# Mutating a minibinder against a bacterial YfcL family protein

The target, a bacterial YfcL family protein or possibly one domain of it: MTIHEFEHKLLGLIDAMVATATEDELFAGGYLRGHISLAVARAELEGKTLVRDVKSYVLRSLNEAILEGELSEQDEELVQAMWQRLQQQAEA

The starting minibinder, 63 residues long: MSTFKEILKEDAKEDLYEYFDEFVRRIRKNIKDISKLTPDTKEAAIFAAKESGNEELLEALLQ

This is the structural model for those sequences.
Amino acid sequence: MTIHEFEHKLLGLIDAMVATATEDELFAGGYLRGHISLAVARAELEGKTLVRDVKSYVLRSLNEAILEGELSEQDEELVQAMWQRLQQQAEA
Amino acid sequence: MSTFKEILKEDAKEDLYEYFDEFVRRIRKNIKDISKLTPDTKEAAIFAAKESGNEELLEALLQ
Repeated sequence: MTIHEFEHKLLGLIDAMVATATEDELFAGGYLRGHISLAVARAELEGKTLVRDVKSYVLRSLNEAILEGELSEQDEELVQAMWQRLQQQAEA
Repeated sequence: MSTFKEILKEDAKEDLYEYFDEFVRRIRKNIKDISKLTPDTKEAAIFAAKESGNEELLEALLQ
């Protein structure tokens, strides 16, 4: 799977939730959508082609946000849980 | 010109509006000054604002 196919699947899964999304899911989806697109753009700029490279960039940016206290404990859990679920669904 | 990808992008743009509004609302609840976002989250928000066409927020993020 290319990194662009991976991104397309992830964003499609997020966007498919809109009709039934709770406020928590809208937040986590929007937050992750931005970080995923950033990670893919960075992978492209640095010549990375592997899904694992995109995952590493997403994890790095999320960890920095968590360490800086950007997210509440609840929001942190929401984002991380959704990220794990999206990865499993995009790769299934 | 116009493609299926461009049509899908337009629908995703509407979804991004909803996601982005809630994202900003939740962040401002925790961090009142968006200049204090981590650099990566700020860049992620800029991507989302550009994709959704939220020009007001894009200007605020770019200061």

The site was mostly helical. The binder's second helix lay across the target's Val18, Leu26, Phe27 and Tyr31, with the acidic Glu23, Asp24 and Asp75 nearby. Its third helix covered the target's Gly34, His35 and Leu38, and the loop between the two helices met the target's Glu70.

All structures and binding effects here, however plausible, were computed and not measured. Each variant was compared with the parent sequence, the best design up to that point, and its mutations were kept only if it did better.

1. As for I31H+L37R+D40Y, the binder ended up with weaker predicted binding. The binder's Ile31 and Leu37 had rested against the target's Glu70, while its Asp40 formed a salt bridge with the target's Arg42. Tyrosine could not supply that charge, a possible cost, but the variant had no reliable placement on the target to check this against.

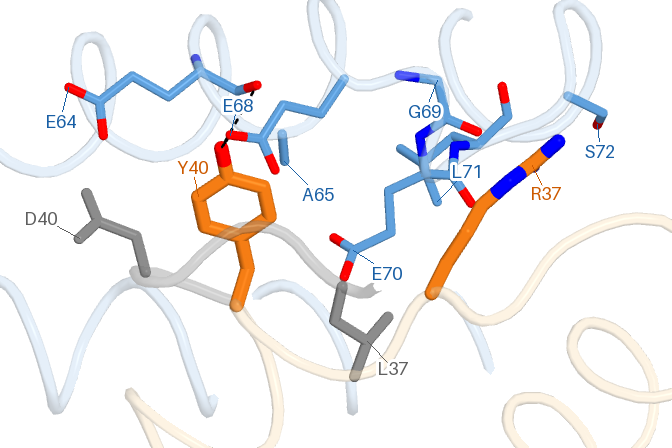
D40Y and L37R near the target's Glu64, Glu68 and Glu70, with old side chains gray, new ones orange and target residues blue. The close-ups each come from a single predicted structure, whose polar contacts are dashed; a bond that most other predictions lack is treated as absent in the text.

2. With E22D+F23I, binding would probably be compromised. The binder's Glu22 had sat close to the like-charged target Glu23, and aspartate kept that charge on a shorter arm. Isoleucine removed the ring that binder Phe23 had laid against the target's Phe27 and Tyr31. Lost aromatic packing may have mattered, though the new arrangement was uncertain.

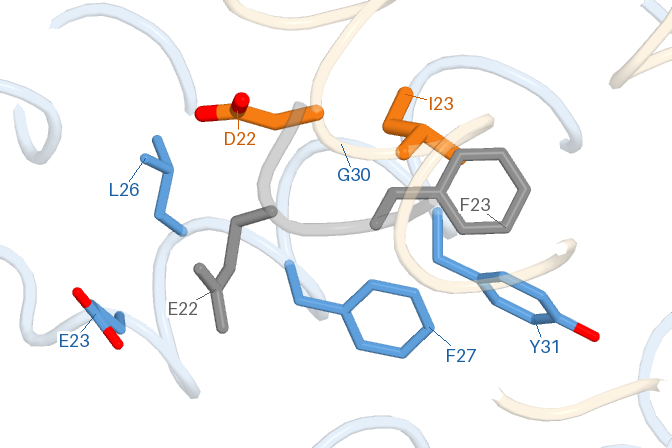
F23I and E22D beside the target's Glu23, Leu26, Phe27 and Tyr31.

3. Compared with the parent sequence, L16N+T41V showed a predicted loss of affinity. The binder's Leu16 had leaned on the target's Arg33, and its Thr41 had hydrogen-bonded to the target's Tyr31, His35 and Glu70. Valine has roughly threonine's shape but no hydroxyl, so it may have left those polar partners unsatisfied. No dependable complex emerged.

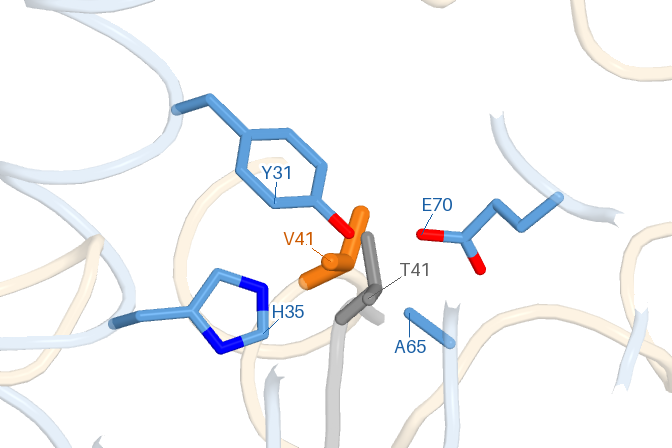
T41V laid onto the earlier design's pose, among the target's Tyr31, His35, Ala65 and Glu70.

4. The affinity prediction for E18S+E22W+D40L+A44S was a decline. In the binder, Glu18 had only grazed the target's Val18 and Leu26, and Glu22 had lain along its Glu23, Leu26 and Phe27. Leucine gave up the salt bridge to target Arg42, while serine put a hydroxyl where alanine had fitted against target Gly34 and His35. With the docking unresolved, no single mutation could be blamed.

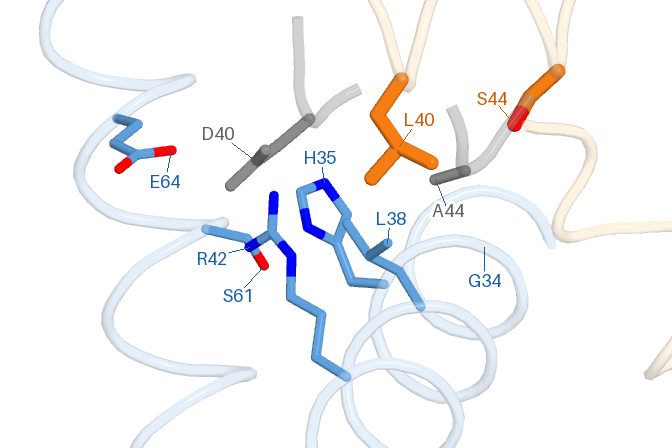
D40L and A44S facing the target's Gly34, His35, Leu38 and Arg42.

5. A12V+L37F was predicted to make the binder less potent. Its Ala12 had hardly reached the target's Asp15, and its Leu37 had touched the target's Glu70. Both loop positions became bulkier while staying nonpolar. The model could not place the variant with confidence, and the old contacts offered little explanation.

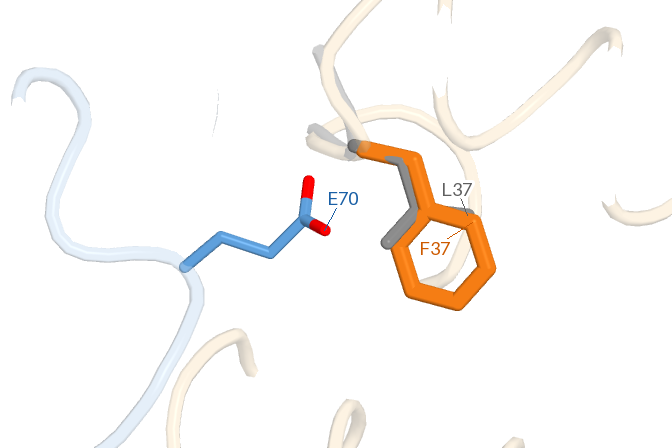
L37F next to the target's Glu70.

6. For L16F+A44T, modelled binding came out worse. A rigid ring replaced the binder leucine beside target Arg33, and a branched side chain replaced the alanine over target Gly34 and His35. A helix can approach very closely at a glycine, so threonine may have been too large there, although no trustworthy structure was available to show it.

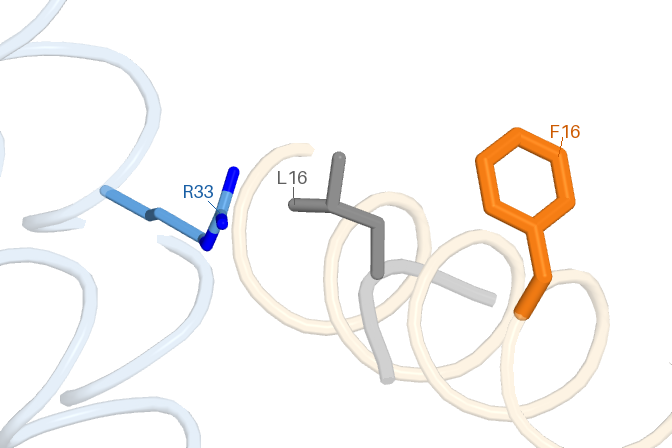
L16F laid onto the earlier design's pose, beside the target's Arg33.

7. Making Y19W+F23Y+I31V+A44G would probably weaken binding. The binder's Tyr19 had hydrogen-bonded to the backbone of target Ile14 and packed among Val18, Leu26, Gly29 and Gly30, a space that tryptophan may have overfilled. The other mutations added a hydroxyl near target Phe27 and Tyr31, trimmed the contact with Glu70 and removed the methyl group over Gly34. Where the variant sat remained unclear.

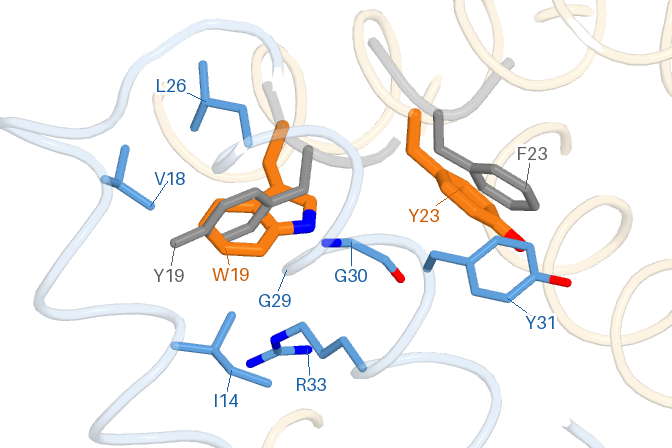
Y19W and F23Y near the target's Ile14, Val18, Leu26, Gly30 and Tyr31.

8. Against the parent sequence, L16V+R26P+I31V lost predicted affinity. The binder's Arg26 had formed salt bridges with the target's Asp24 and Asp75 and rested on its Phe27. Proline removed the charge and tends to break helices, making it a likely culprit. However, the side chains facing target Arg33 and Glu70 also shrank, and the binding mode was undefined.

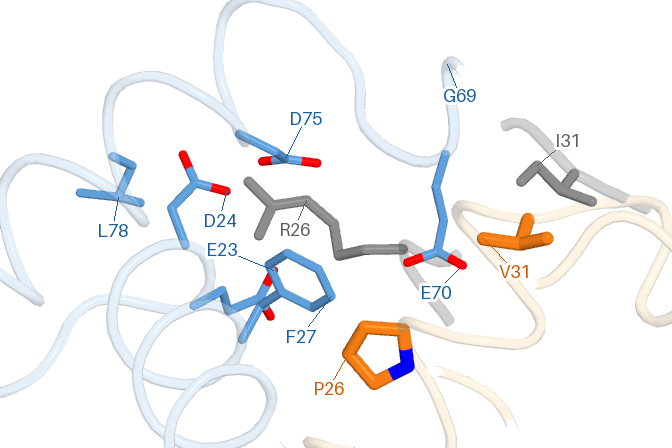
R26P and I31V with the target's Asp24, Phe27, Glu70 and Asp75.

9. The computed verdict on E18I+Y19L was an improvement in affinity. The binder's Ile18 packed against the target's Val18 and Leu26, which glutamate had only brushed. Its Leu19 gave up tyrosine's hydrogen bond but kept the packing on target Ile14, Val18, Leu26, Gly29 and Gly30. Elsewhere, binder Asn30 gained a hydrogen bond to target Asp75. Two aliphatic side chains apparently suited this greasy patch, and the variant became the parent sequence.

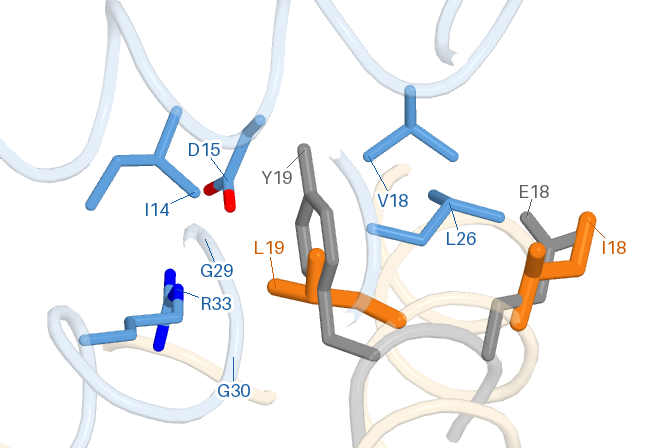
Y19L and E18I against the target's Ile14, Val18, Leu26, Gly29 and Gly30.

10. D15L+F23H+R26K+L37N was expected to leave the binder far less potent, and gave no credible complex. Histidine and asparagine made the contacts with target Tyr31 and Glu70 more polar, while leucine replaced the aspartate beside target Val18. Lysine kept the charge at binder position 26, but perhaps could not span the target's Asp24 and Asp75 as arginine's broad tip had.

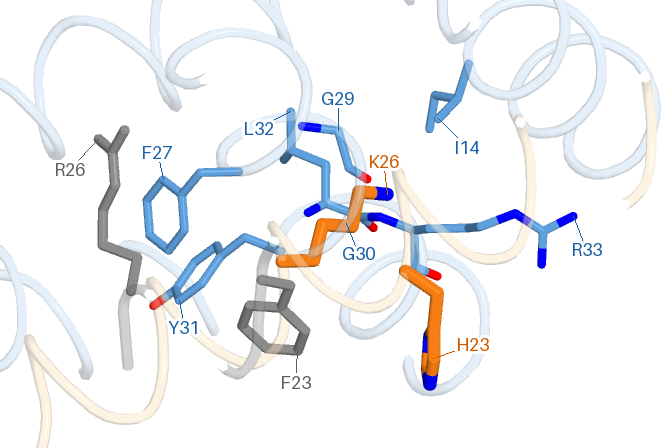
R26K and F23H laid onto the earlier design's pose, near the target's Phe27, Gly30 and Tyr31.

11. With D11F+L19Y+T38S+F47K, the binder ended up binding far worse in the prediction. Binder Asp11 and Phe47 had no steady target contacts in this parent. Tyrosine returned to the patch around target Val18 and Leu26, and serine dropped a methyl group from binder Thr38, which had packed on target Ala65 and Glu68. Either could have hurt, but the pose was too uncertain to tell.

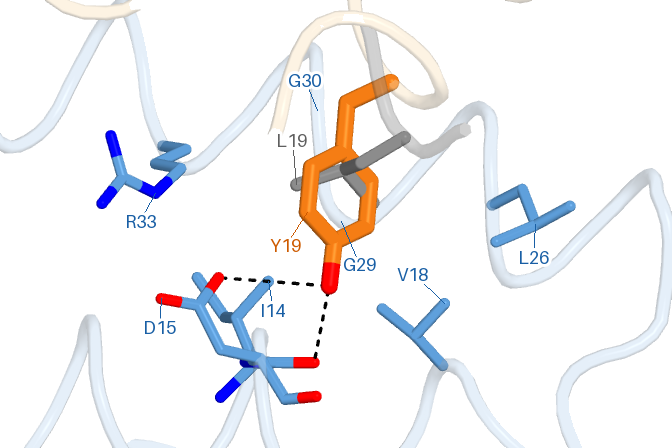
L19Y by the target's Ile14, Val18, Leu26 and Gly30.

12. Introducing F4M+R26H+N30L+A44P would probably compromise binding severely. The binder's Phe4 had made no lasting contact, but its Arg26 and Asn30 had both engaged the target's Asp75. Mostly neutral histidine and nonpolar leucine were poor substitutes beside a carboxylate, and proline may have distorted the helix over target Gly34. These remained inferences, since no convincing fit was found.

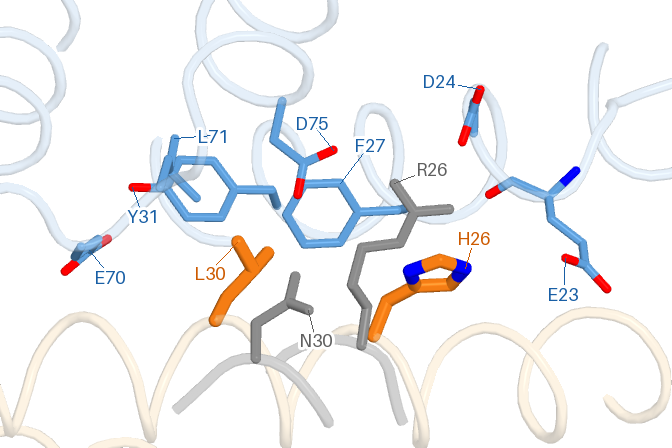
R26H and N30L laid onto the earlier design's pose, near the target's Asp24, Phe27, Glu70 and Asp75.

13. Relative to the parent sequence, D15E+E22A+I31V+S52A showed a large gain in predicted affinity. The binder's Ala22 kept contact with target Leu26 without putting a negative charge beside target Glu23. That relief plausibly helped, though it was never tested alone. Binder Glu15 still touched target Val18, Val31 picked up a contact with target Glu70 that isoleucine had lost, and Ala52 stayed off the interface. Binder Phe23 slipped off target Phe27, while Arg26 and Phe47 added packing on target Asp75 and Ser37, respectively. All four mutations were carried forward.

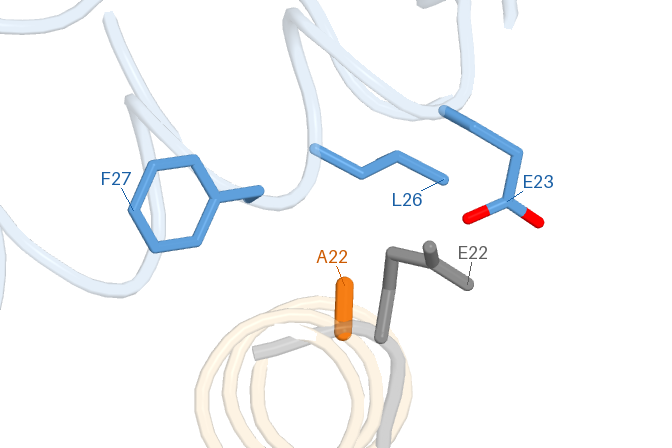
E22A beside the target's Glu23, Leu26 and Phe27.

14. The affinity forecast for Y17D+F47K was a decline. The binder's Phe47 had covered the target's Ser37, Leu38 and Ala41, whereas lysine only skimmed Ser37. Losing that nonpolar cover was a reasonable explanation. Binder position 17 made no steady target contact before or after, though an aspartate could have destabilized its helix.

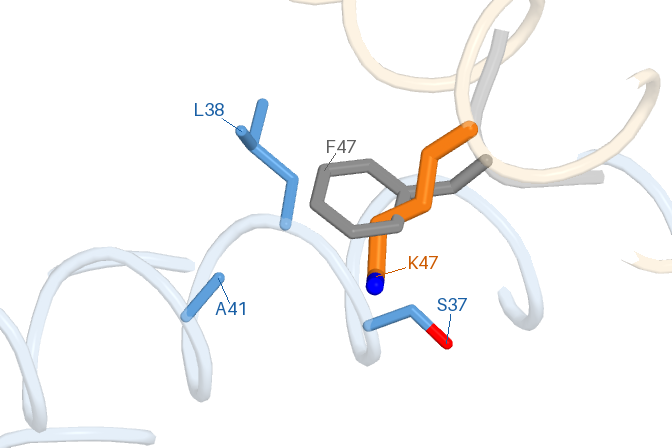
F47K near the target's Ser37, Leu38 and Ala41.

15. F47K+A48L was predicted to leave the binder about equally potent, so the parent stayed. This time binder Lys47 packed on target Ser37 and Leu38, and Leu48 reached target Gly30 and Arg33, which alanine had not. Binder Glu15 also met target Asp15. The extra packing may have offset the missing ring, or the previous variant's decline may have owed more to Y17D.

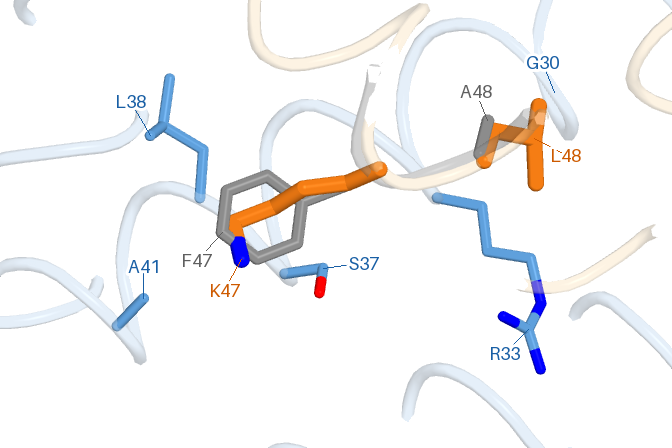
F47K and A48L facing the target's Gly30, Arg33, Ser37, Leu38 and Ala41.

16. As for L16N+V31K+K36Y+A44L, computed binding ended up far worse. Yet binder Asn16 hydrogen-bonded to target Arg33, Lys31 did so to the backbone of target Gly69, and Leu44 added target Leu38 to its contacts. Binder Tyr36 remained peripheral. Although binder Phe23 regained target Phe27, Ile27 lost target Phe27 and Tyr31, and Thr38 lost target Ala65. Perhaps the bulky leucine over Gly34 shifted the helices, at a cost the new hydrogen bonds could not repay.

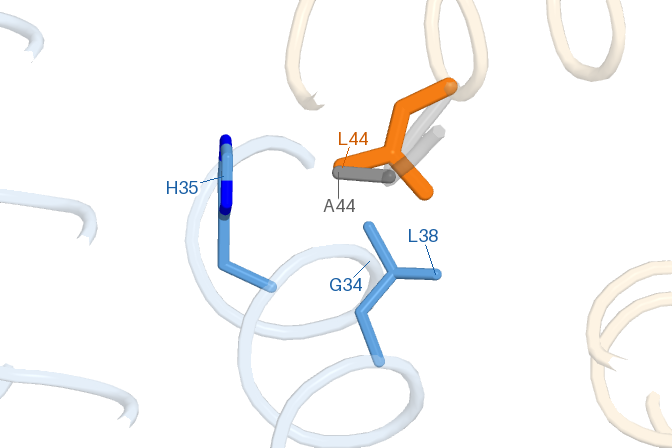
A44L against the target's Gly34, His35 and Leu38.

17. With I27V+K32G+E51A, binding would probably be improved. The binder's smaller Val27 kept target Tyr31 but released Phe27, Gly32 made no steady contact, and Ala51 gave up a salt bridge to target Arg33. The gains lay elsewhere: binder Arg25 paired with target Glu23, and Asn30 traded target Asp75 for hydrogen bonds to the backbone of Gly69 and Glu70. A small resettling of the second helix may have been responsible, and this became the parent sequence.

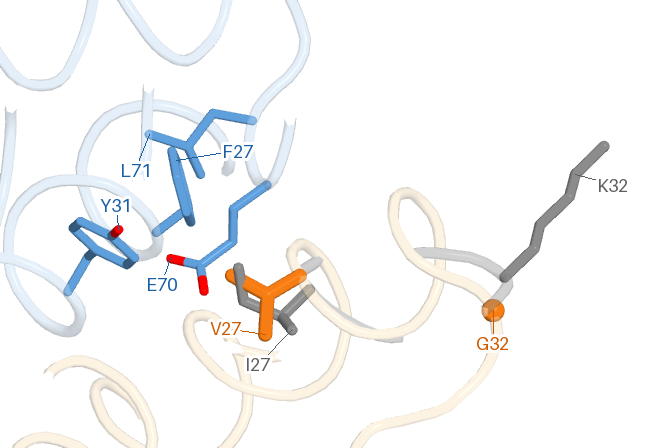
I27V and K32G with the target's Phe27, Tyr31, Glu70 and Leu71.

18. In comparison with the parent sequence, A12P+F20L gained predicted affinity and was kept. Neither binder position touched the target steadily, before or after, so the contacts did not explain the result. Proline might have stiffened the loop before the second helix, or leucine might have altered the binder's internal packing.

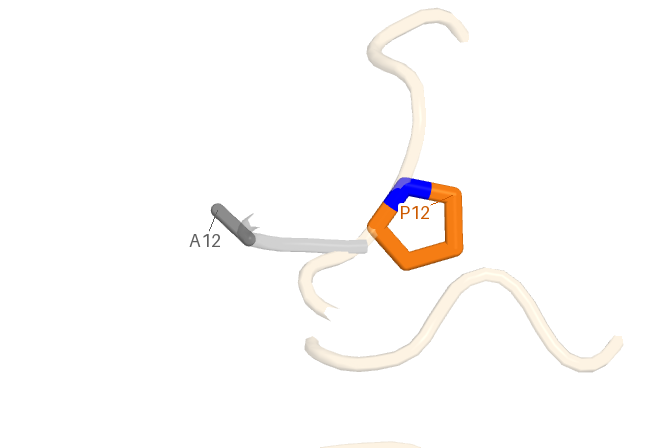
A12P, with the old binder laid onto the new pose and no target residue close enough to draw.

That variant was the best overall, with a confidently modelled interface and far better predicted binding than the start. It combined E18I+Y19L, D15E+E22A+I31V+S52A, I27V+K32G+E51A and A12P+F20L.

The final sequence: MSTFKEILKEDPKEELYILLDAFVRRVRKNVGDISKLTPDTKEAAIFAAKAAGNEELLEALLQ

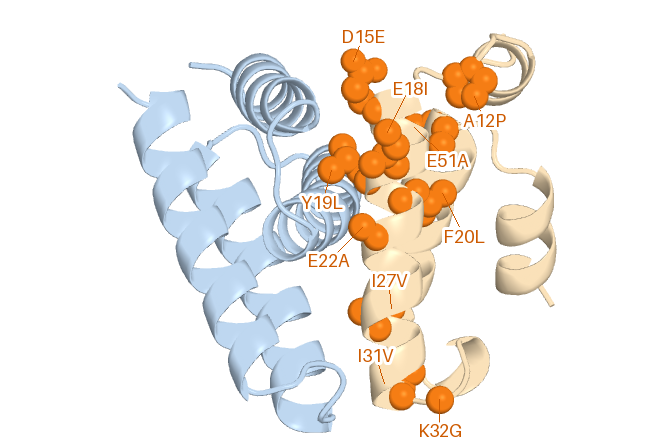
The whole final complex, with the target pale blue, the binder pale orange and side chains that differ from the start as orange spheres.

Since mutations always came in groups, preferences at single positions remained inferences. On the binder's second helix, the predictions favored aliphatic Ile18 and Leu19 over the target's Val18 and Leu26, with a small, neutral Ala22 beside them. Binder Leu16 covered target Arg33, and Phe23 and Val27 covered target Tyr31. The target's acidic Glu23, Asp24 and Asp75 were matched by binder Arg25 and Arg26.

Around the target's Glu70, the predictions favored nonpolar packing from binder Val31 and Leu37 and hydrogen bonds from Asn30, Thr38 and Thr41, the last also reaching target Tyr31 and His35. On the third helix, they favored binder Asp40 opposite target Arg42, a compact Ala44 over target Gly34, and Phe47 or comparable packing near target Leu38.

The choices to avoid, by these predictions, were an acid or a bulky ring at binder position 22, large aromatics at 19, prolines within the contact helices, and replacements for Arg26, Thr41 or Ala44.